Interviewer: The target is a putative pterin-4-alpha-carbinolamine dehydratase from Aeromonas salmonicida.

Target sequence: MSELASQQCEACRADAPKVSEQELSELMHLIPDWQPLVVKGELQLRREFTFRNFKEALAFTNRLGELAEAEFHHPAILTEWGKVTVSWWTHKIGGLHRNDFIMAARTDQLLSDPLHK

Starting nanobody: QVQLVESGGGVVQPGRSLRLSCAASGFTGSTYSTGWYRQAPGKQRELVASIYSRPGSTYYADSVKGRFTISRDNSKNTMYLQMNSLKPEDTAVYYCAKFLKISDETFKFVWGQGTQVTVSS

Predicted starting complex, target first:
């Protein structure tokens, strides 16, 4: 289990600083399957997940939605046949907060269900 | 086209040492950090150690702290992982990875192919 995924999300104030480039490089090593990219001037974390069909993609989407509601921090989710694209960022600061990395790590853990393999 | 090649893996007895190397070639961007990862059969890949471009900035997983040391040799464009006091739990395929800044807003991970380390009595 990722050490990052076990950490608790913090309340994020609108004036909280975005993660620095040093913090980005450190945190990205904990979620190396994610891609940082800029969308409309705001840095986000994005990962594409592949599935056999739409049914499995939708099931993953619903599990991710439940995780997001439990933490009251929400991603963008694009669900397609055999593929789900997930983007994490913090709207109120217009970029990345440590919480986004925690949620990305927890998103990865949804694939590691003992009942599936 | 950046390529990373790991070497130095092998079969050793508990308590012995190995030194892994990660040679980089074809690099044209800025390296922000280099990390060593490992993956045991049936387990998720985990970060073992990383070193950042700023001097003195390193990370070690708790399971290897005090036993493993990450270092770099810029003249050889090579990163190292010195693994001392090896335990059976350290058995895994070890991968190096570099986190690169390609442009002001573009970042990329590059991975090596892995090298097997087996610690058994």
């Amino acid at each position: 289990m990722s050490e990052l995924a076990s950490q608790q999300c913090e309340a994020c104030r609108a004036d909280a600083p975005k993660v620095s480039e040093q913090e980005l490089s450190e945190l990205m090593h904990l979620i190396p399957d994610w891609q940082p990219l800029v969308v409309k001037g705001e840095l986000q974390l994005r990962r594409e997940f592949t599935f056999r069909n739409f049914k499995e993609a939708l099931a993953f989407t619903n599990r991710l939605g439940e995780l997001a509601e439990a933490e009251f921090h929400h991603p963008a989710i694009l669900t397609e046949w055999g593929k789900v694209t997930v983007s994490w960022w913090t709207h109120k600061i217009g970029g990345l907060h440590r919480n986004d990395f925690i949620m990305a790590a927890r998103t990865d853990q949804l694939l590691s269900d003992p009942l599936h393999k | 086209q950046v390529q990373l090649v790991e070497s130095g893996g092998g079969v050793v007895q508990p308590g012995r040492s190995l030194r892994l190397s990660c040679a980089a070639s074809g690099f044209t961007g800025s390296t922000y950090s280099t990390g060593w990862y490992r993956q045991a059969p049936g387990k998720q890949r985990e970060l073992v150690a990383s070193i950042y471009s700023r001097p003195g900035s390193t990370y070690y997983a708790d399971s290897v702290k005090g036993r493993f040391t990450i270092s770099r040799d810029n003249s050889k464009n090579t990163m190292y992982l010195q693994m001392n006091s090896l335990k059976p739990e350290d058995t895994a395929v070890y991968y190096c990875a570099k986190f690169l800044k390609i442009s002001d807003e573009t970042f990329k991970f590059v991975w090596g192919q892995g090298t097997q380390v087996t610690v058994s009595s």

Designer: None of these binders has been made or assayed, so every structure and binding effect is a prediction.

Interviewer: Numbering each chain sequentially, the first round makes T106I and F107W in CDR3. What happens?

Designer: Thr106 has no steady contact, while Phe107 rests against target Leu24, Pro36 and Leu43. The pair is predicted to boost binding greatly and gives the new working design. Trp107 keeps those contacts, reaches target Leu37 and Val38, and adds a backbone hydrogen bond with Pro36. Ile106 only grazes the target, so the larger ring covering a hydrophobic patch is the likelier cause, though neither mutation is isolated.

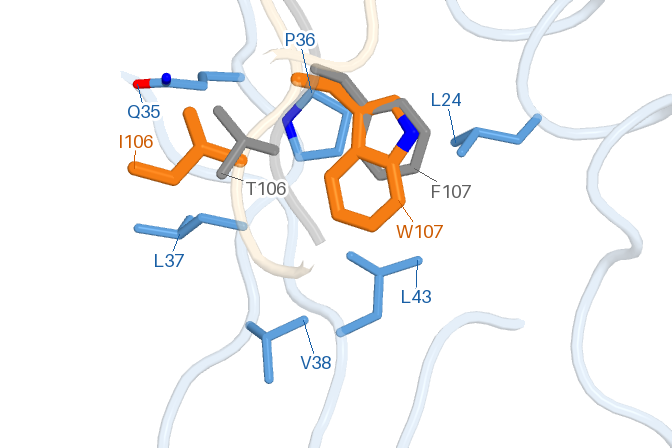
F107W and T106I by target Leu24, Pro36 and Val38, with old side chains gray, new ones orange and target residues blue. In every panel, a dashed line is a polar contact in that particular model; the text follows the consensus of the predictions, so the two can differ.

Interviewer: What about Y32G and S33A in CDR1?

Designer: Tyr32 hydrogen-bonds to target Glu21 and touches Ser25, and Ser33 bonds to target His29. This variant underperforms badly in silico and is dropped. Gly32 hardly reaches the target, Ala33 meets target Glu26 and His29, and the pose shifts, breaking binder Arg45's salt bridge to target Asp33. In these surroundings, trimming both side chains seems to unseat the binder.

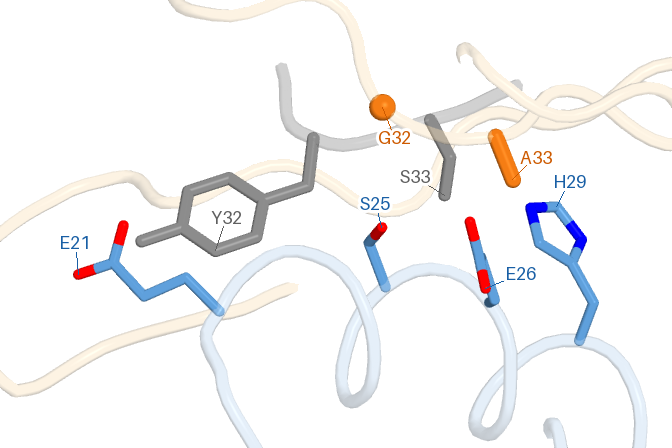
S33A and Y32G beside target Glu21, Ser25, Glu26 and His29.

Interviewer: How do S33N, Y52L and S57K fare?

Designer: Ser33 holds target His29, Tyr52 lies against target Ser25 and Glu26, and Ser57 skims target Gln22 and Glu26. Predicted binding is about unchanged, so the working design stays. Asn33 bonds to target Ser25, Leu52 touches His29, and Lys57 forms a salt bridge with Glu26. Binder Tyr37 loses a hydrogen bond to His29, so gains and losses may cancel.

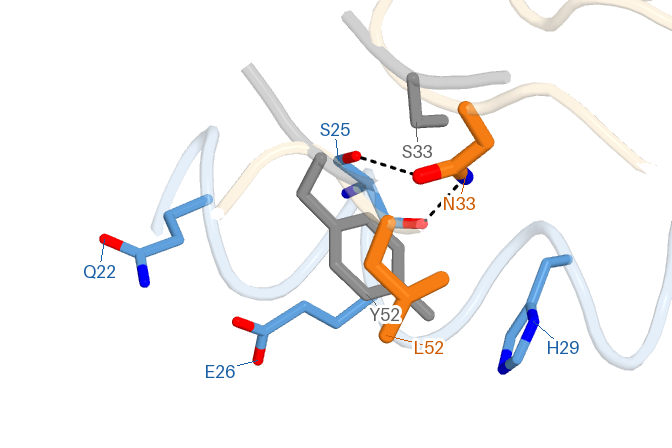
Y52L and S33N with target Ser25, Glu26 and His29.

Interviewer: And Y52N, D104W and E105V?

Designer: Tyr52 covers target Ser25 and Glu26. Asp104 brushes target Val38, which Glu105 touches and pairs with through the backbone. The mutations are expected to reduce affinity sharply and are discarded. No reliable pose emerges, so contacts cannot tell us which is responsible.

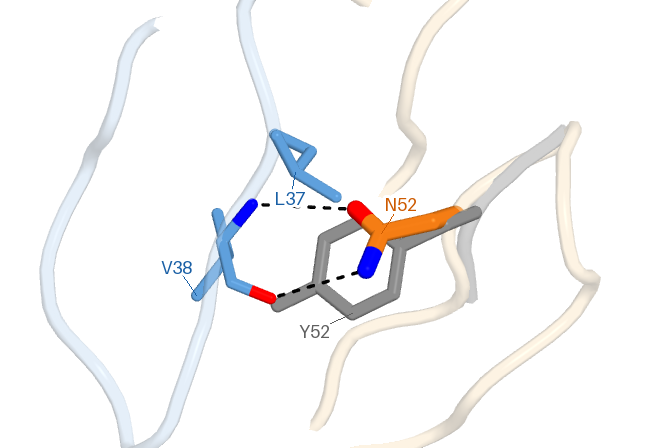
Y52N, with the old binder overlaid on the new pose and target Leu37 and Val38 drawn.

Interviewer: What comes of G35N, Y52R and I106H?

Designer: Gly35 sits near target His29, Tyr52 against Ser25 and Glu26, and Ile106 at the fringe of Gln35 and Pro36. The set slightly underperforms in silico and is not kept. Each new residue finds a polar partner on the target: Asn35 with His29, Arg52 with Glu26, and His106 with Gln35. But binder Tyr37 and Ser50 lose contacts with His29, and the new bonds may not repay that loss and the cost of shedding water.

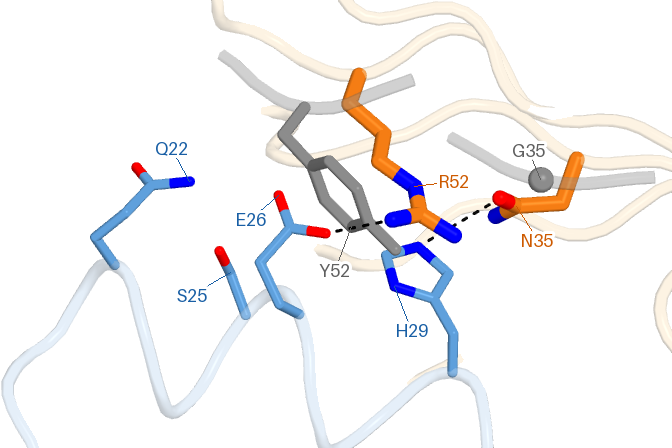
Y52R and G35N near target Ser25, Glu26 and His29.

Interviewer: Suppose Y52R comes with S103N instead?

Designer: Tyr52 again starts on target Ser25 and Glu26, and Ser103 has no lasting contact. This is predicted to diminish binding, so neither is retained. Arg52 forms a salt bridge with target Glu26, Asn103 stays free, and binder Trp107 slips off target Leu37. Pairing charges at position 52 apparently is not enough, perhaps because a long, flexible side chain fits poorly there.

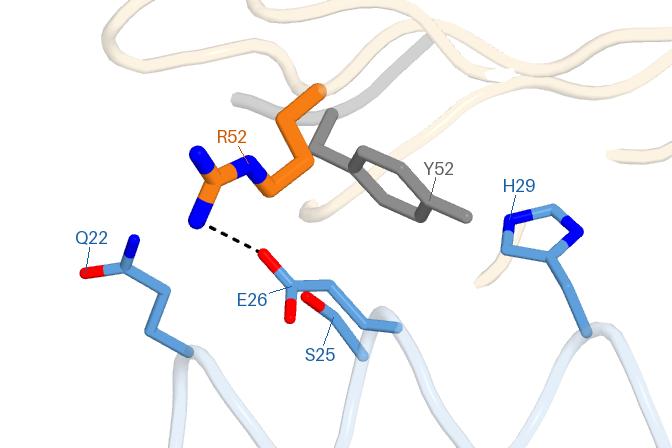
Y52R among target Gln22, Ser25, Glu26 and His29.

Interviewer: Next come Y32S, T34S and F99L. What do they do?

Designer: Tyr32 bonds to target Glu21, Thr34 grazes His29, and Phe99 spans target Leu24, Ser25, Met28 and Pro36. Expected affinity holds about level, and the working design stands. The new serines hardly engage, and Leu99 touches only Met28. Both rings seem dispensable here, possibly because binder Lys101 takes up target Glu21 in a salt bridge.

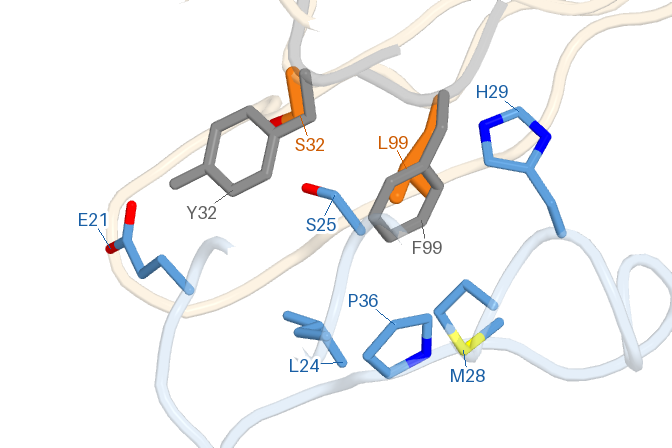
F99L and Y32S with target Glu21, Leu24, Met28 and Pro36.

Interviewer: What is the effect of S57H with E105W?

Designer: Ser57 lightly touches target Gln22 and Glu26, and Glu105 pairs with target Val38. The variant underperforms in silico and is set aside. His57 gains a hydrogen bond to Gln22, but Trp105 merely repeats the glutamate's contacts. Binder Trp107 loses its backbone bond with target Pro36, which may mean the added bulk disturbs the loop.

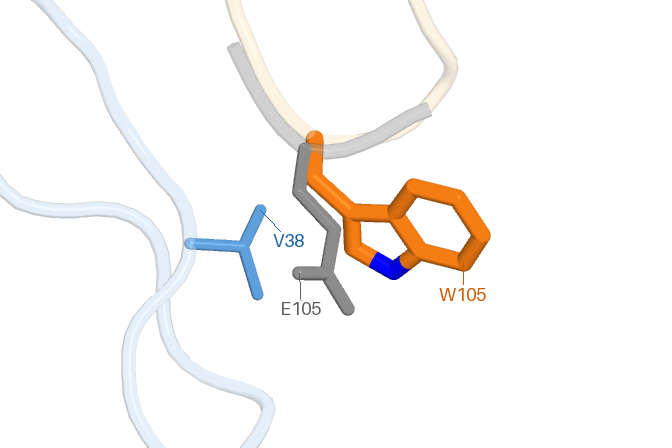
E105W beside target Val38.

Interviewer: How about Y32G, T34S and Y52S?

Designer: All three face the target helix: Tyr32 at Glu21 and Ser25, Thr34 faintly at His29, and Tyr52 at Ser25 and Glu26. The trio slightly outperforms in silico and is carried forward. Gly32 and Ser34 make little contact, but Ser52 hydrogen-bonds to target Gln22 and Glu26, and binder Ser33 gains a bond to the backbone of target Ser25. Smaller residues may let these loops settle closer to the helix, while the loss of backbone bonds in CDR3 may limit the gain.

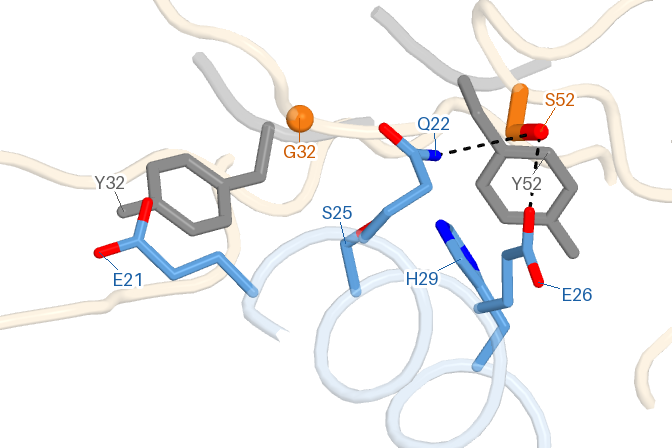
Y52S and Y32G by target Glu21, Gln22, Ser25 and Glu26.

Interviewer: From there, what do S53G and F99L give?

Designer: Ser53 just reaches target Gln22, and Phe99 still spans target Leu24, Ser25, Met28 and Pro36. Computed binding scarcely moves, so neither is adopted. Gly53 stays marginal and Leu99 keeps only Met28, again suggesting that the ring's wider reach is not essential.

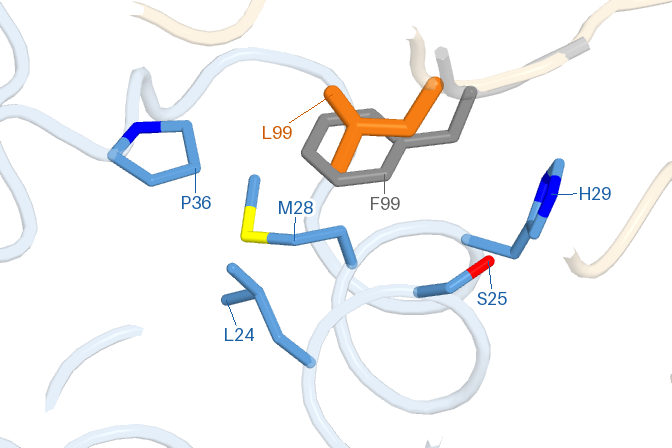
F99L among target Leu24, Ser25, Met28 and Pro36.

Interviewer: And G35Y with S57Y?

Designer: Gly35 lies close to target His29, and Ser57 now hydrogen-bonds to target Glu26. The pair is predicted to diminish binding severely and is rejected. The complex has no trustworthy pose. A tyrosine in a glycine's space could crowd His29, but that is conjecture, and S57Y may contribute.

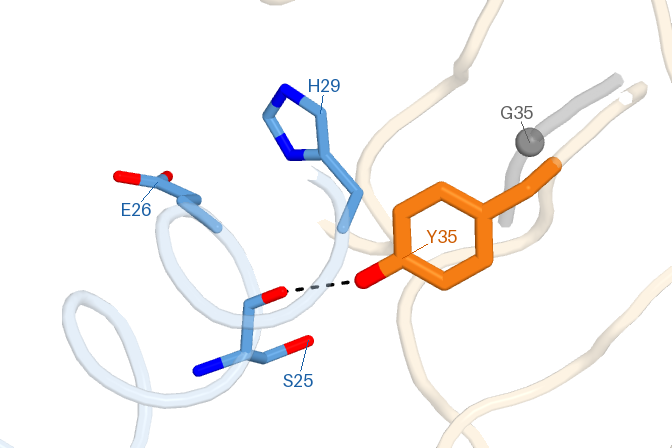
G35Y near target Ser25, Glu26 and His29.

Interviewer: What happens with S33A and F99L together?

Designer: Ser33 bonds to target Ser25 and His29, and Phe99 covers the patch around target Met28. These mutations are expected to enhance affinity, and both join the working design. Ala33 nestles against target Ser25 and Glu26, with its backbone bonding to Ser25 and His29. Leu99 touches target Met28 and Pro36, and CDR3 regains its backbone bonds with target Pro36 and Val38.

Each mutation appeared earlier in variants that brought no gain, so context seems to matter. Alanine may suit position 33 once the bulky binder Tyr52 is gone, though this round cannot divide the credit.

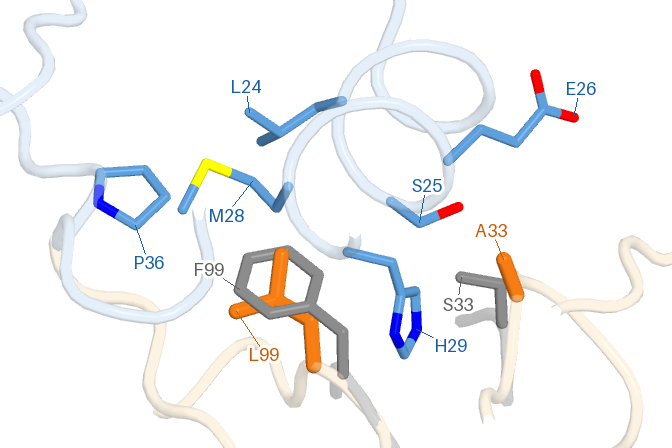
F99L and S33A with target Ser25, Glu26, Met28 and Pro36.

Interviewer: Where do E105M and F109L lead?

Designer: Glu105 sits on target Val38, and Phe109 lies across target Met28, His29 and Pro32. The result underperforms in silico, leaving the working design as it is. Met105 preserves the Val38 contacts, but Leu109 reaches only Pro32, and binder Arg45 loses its salt bridge to target Asp33. Uncovering the end of the helix is a plausible cause.

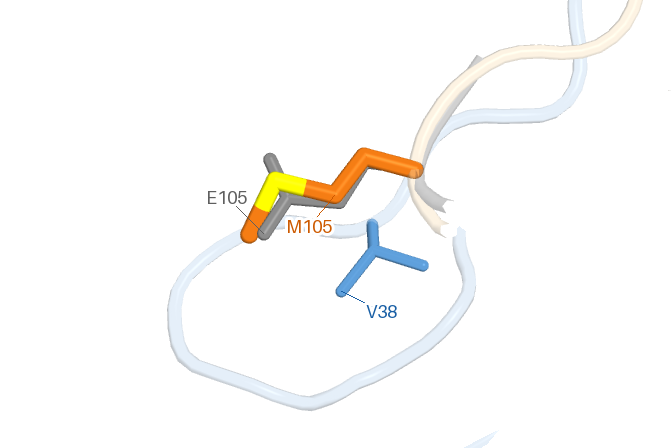
E105M next to target Val38.

Interviewer: What about S52Y and W107Y?

Designer: Ser52 bonds to target Gln22 and Glu26, while Trp107 covers target Leu24, Pro36, Leu37, Val38 and Leu43. The changes are expected to reduce affinity greatly and are dropped. Tyr52 touches Glu26 without either hydrogen bond. Tyr107 gains a bond to target Glu21 but gives up Leu37 and Val38. Both the polar fit and the hydrophobic cover probably suffer.

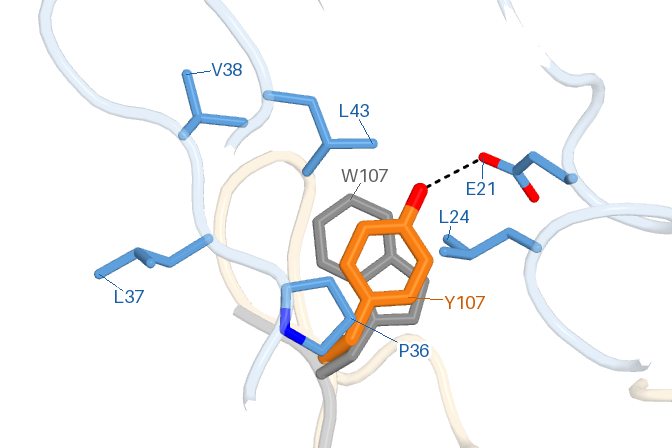
W107Y among target Glu21, Leu24, Pro36, Leu37, Val38 and Leu43.

Interviewer: How does the design respond to A97T, E105F and I106N?

Designer: Ala97 skims target His29, Glu105 pairs with Val38, and Ile106 brushes Gln35 and Pro36. In silico this set underperforms by a wide margin and is not kept. Thr97 and Phe105 make much the same contacts as before. Asn106 bonds to target Gln35, while binder Trp107 loses its own bond to that residue and Leu99 leaves target Pro36. CDR3 may be rearranged, but the contacts only partly explain so large a drop.

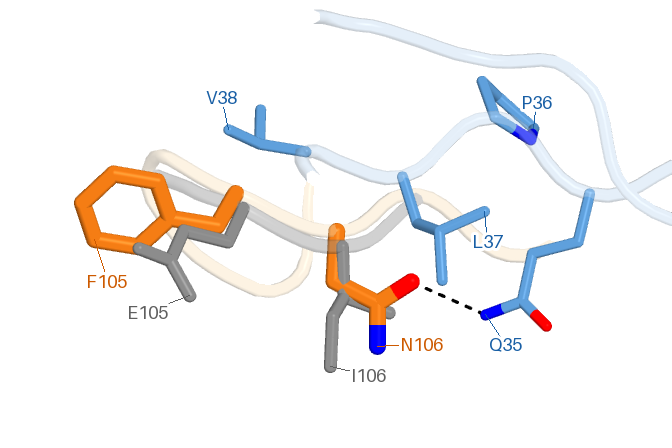
E105F and I106N along target Gln35, Pro36, Leu37 and Val38.

Interviewer: And G32S with S34T?

Designer: Gly32 only grazes target Gln22 and Ser25, as Ser34 does His29. Predicted affinity is essentially the same, and the working design stays. Ser32 and Thr34 remain peripheral, so both positions appear to accept these small alternatives, despite some polar contacts lost elsewhere.

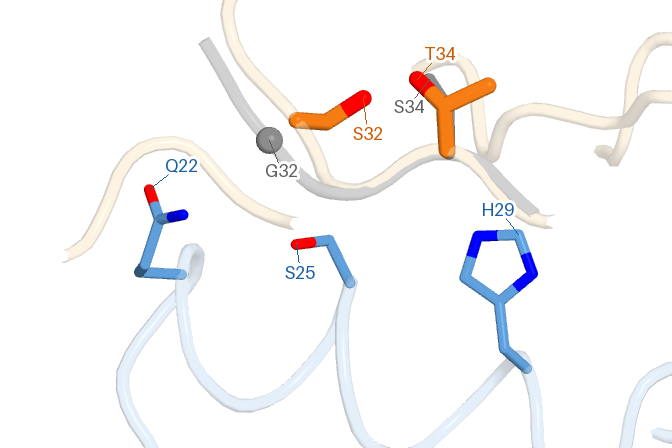
G32S and S34T near target Gln22, Ser25 and His29.

Interviewer: What follows from A33H and S50N?

Designer: Ala33 fits against target Ser25 and Glu26, and Ser50 lightly meets His29. The pair is predicted to diminish binding steeply and is discarded. His33 keeps the backbone bonds and Asn50 makes little contact, but binder Ser52 loses its hydrogen bonds to target Gln22 and Glu26. The larger side chains may wedge CDR2 away from the helix.

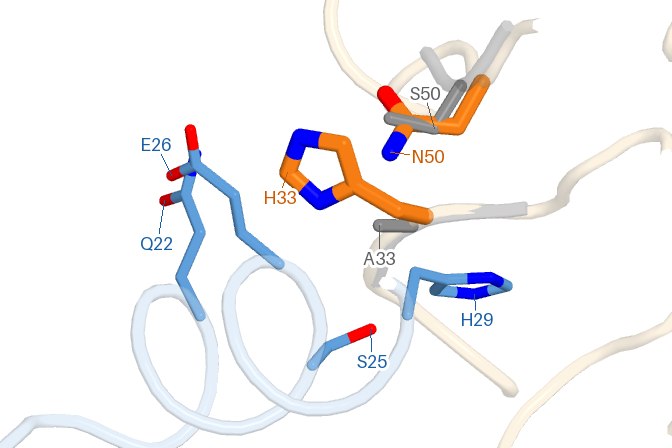
A33H and S50N beside target Gln22, Ser25, Glu26 and His29.

Interviewer: What if S52Y is paired with S57N?

Designer: Ser52 bonds to target Gln22 and Glu26, and Ser57 just reaches Glu26. This is expected to reduce affinity, so it is not adopted. Tyr52 again leans on Glu26 without those bonds, and Asn57 has no steady partner. With binder Trp107 unchanged this time, the result supports serine at position 52 in this setting, though S57N could share the blame.

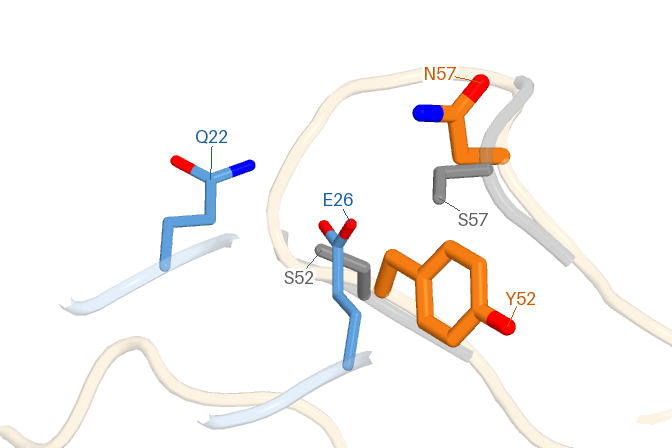
S52Y and S57N by target Gln22 and Glu26.

Interviewer: Which design comes out best overall?

Designer: The one carrying Y32G, S33A, T34S, Y52S, F99L, T106I and F107W. It far outperforms the starting nanobody in silico, with a confidently modelled interface.

Final sequence: QVQLVESGGGVVQPGRSLRLSCAASGFTGSTGASGWYRQAPGKQRELVASISSRPGSTYYADSVKGRFTISRDNSKNTMYLQMNSLKPEDTAVYYCAKLLKISDEIWKFVWGQGTQVTVSS

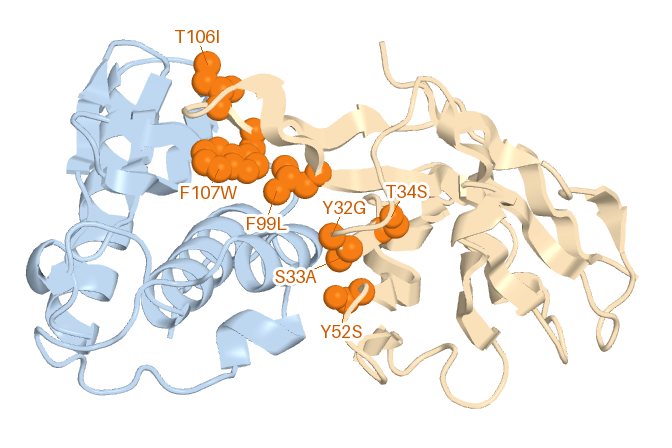
The final complex, with the target pale blue, the binder pale orange and side chains that differ from the start as orange spheres.

Interviewer: So what does this target want from a binder?

Designer: The predictions favor broad hydrophobic cover from CDR3. That means tryptophan at 107 over target Leu24, Pro36, Leu37, Val38 and Leu43, and phenylalanine at 109 across target Met28, His29 and Pro32. Leucine suffices at 99. The backbones of binder Glu105 and Trp107 pair with the target strand at Val38 and Pro36.

Against the target helix, they favor small residues in combination: alanine at 33, glycine or serine at 32, and serine at 52 to bond with target Gln22 and Glu26. Around these, binder Tyr37 hydrogen-bonds to target His29, while binder Arg45, Arg54 and Lys101 pair with target Asp33, Glu26 and Glu21, respectively.

They disfavor bulk at binder positions 33 and 35, a return to tyrosine at 52, and smaller side chains at 107 or 109. Every variant with a hydrophobic residue at 105 also underperforms. Because the mutations came in groups, these preferences are inferences, but close fit appears to count for more than an added hydrogen bond or salt bridge.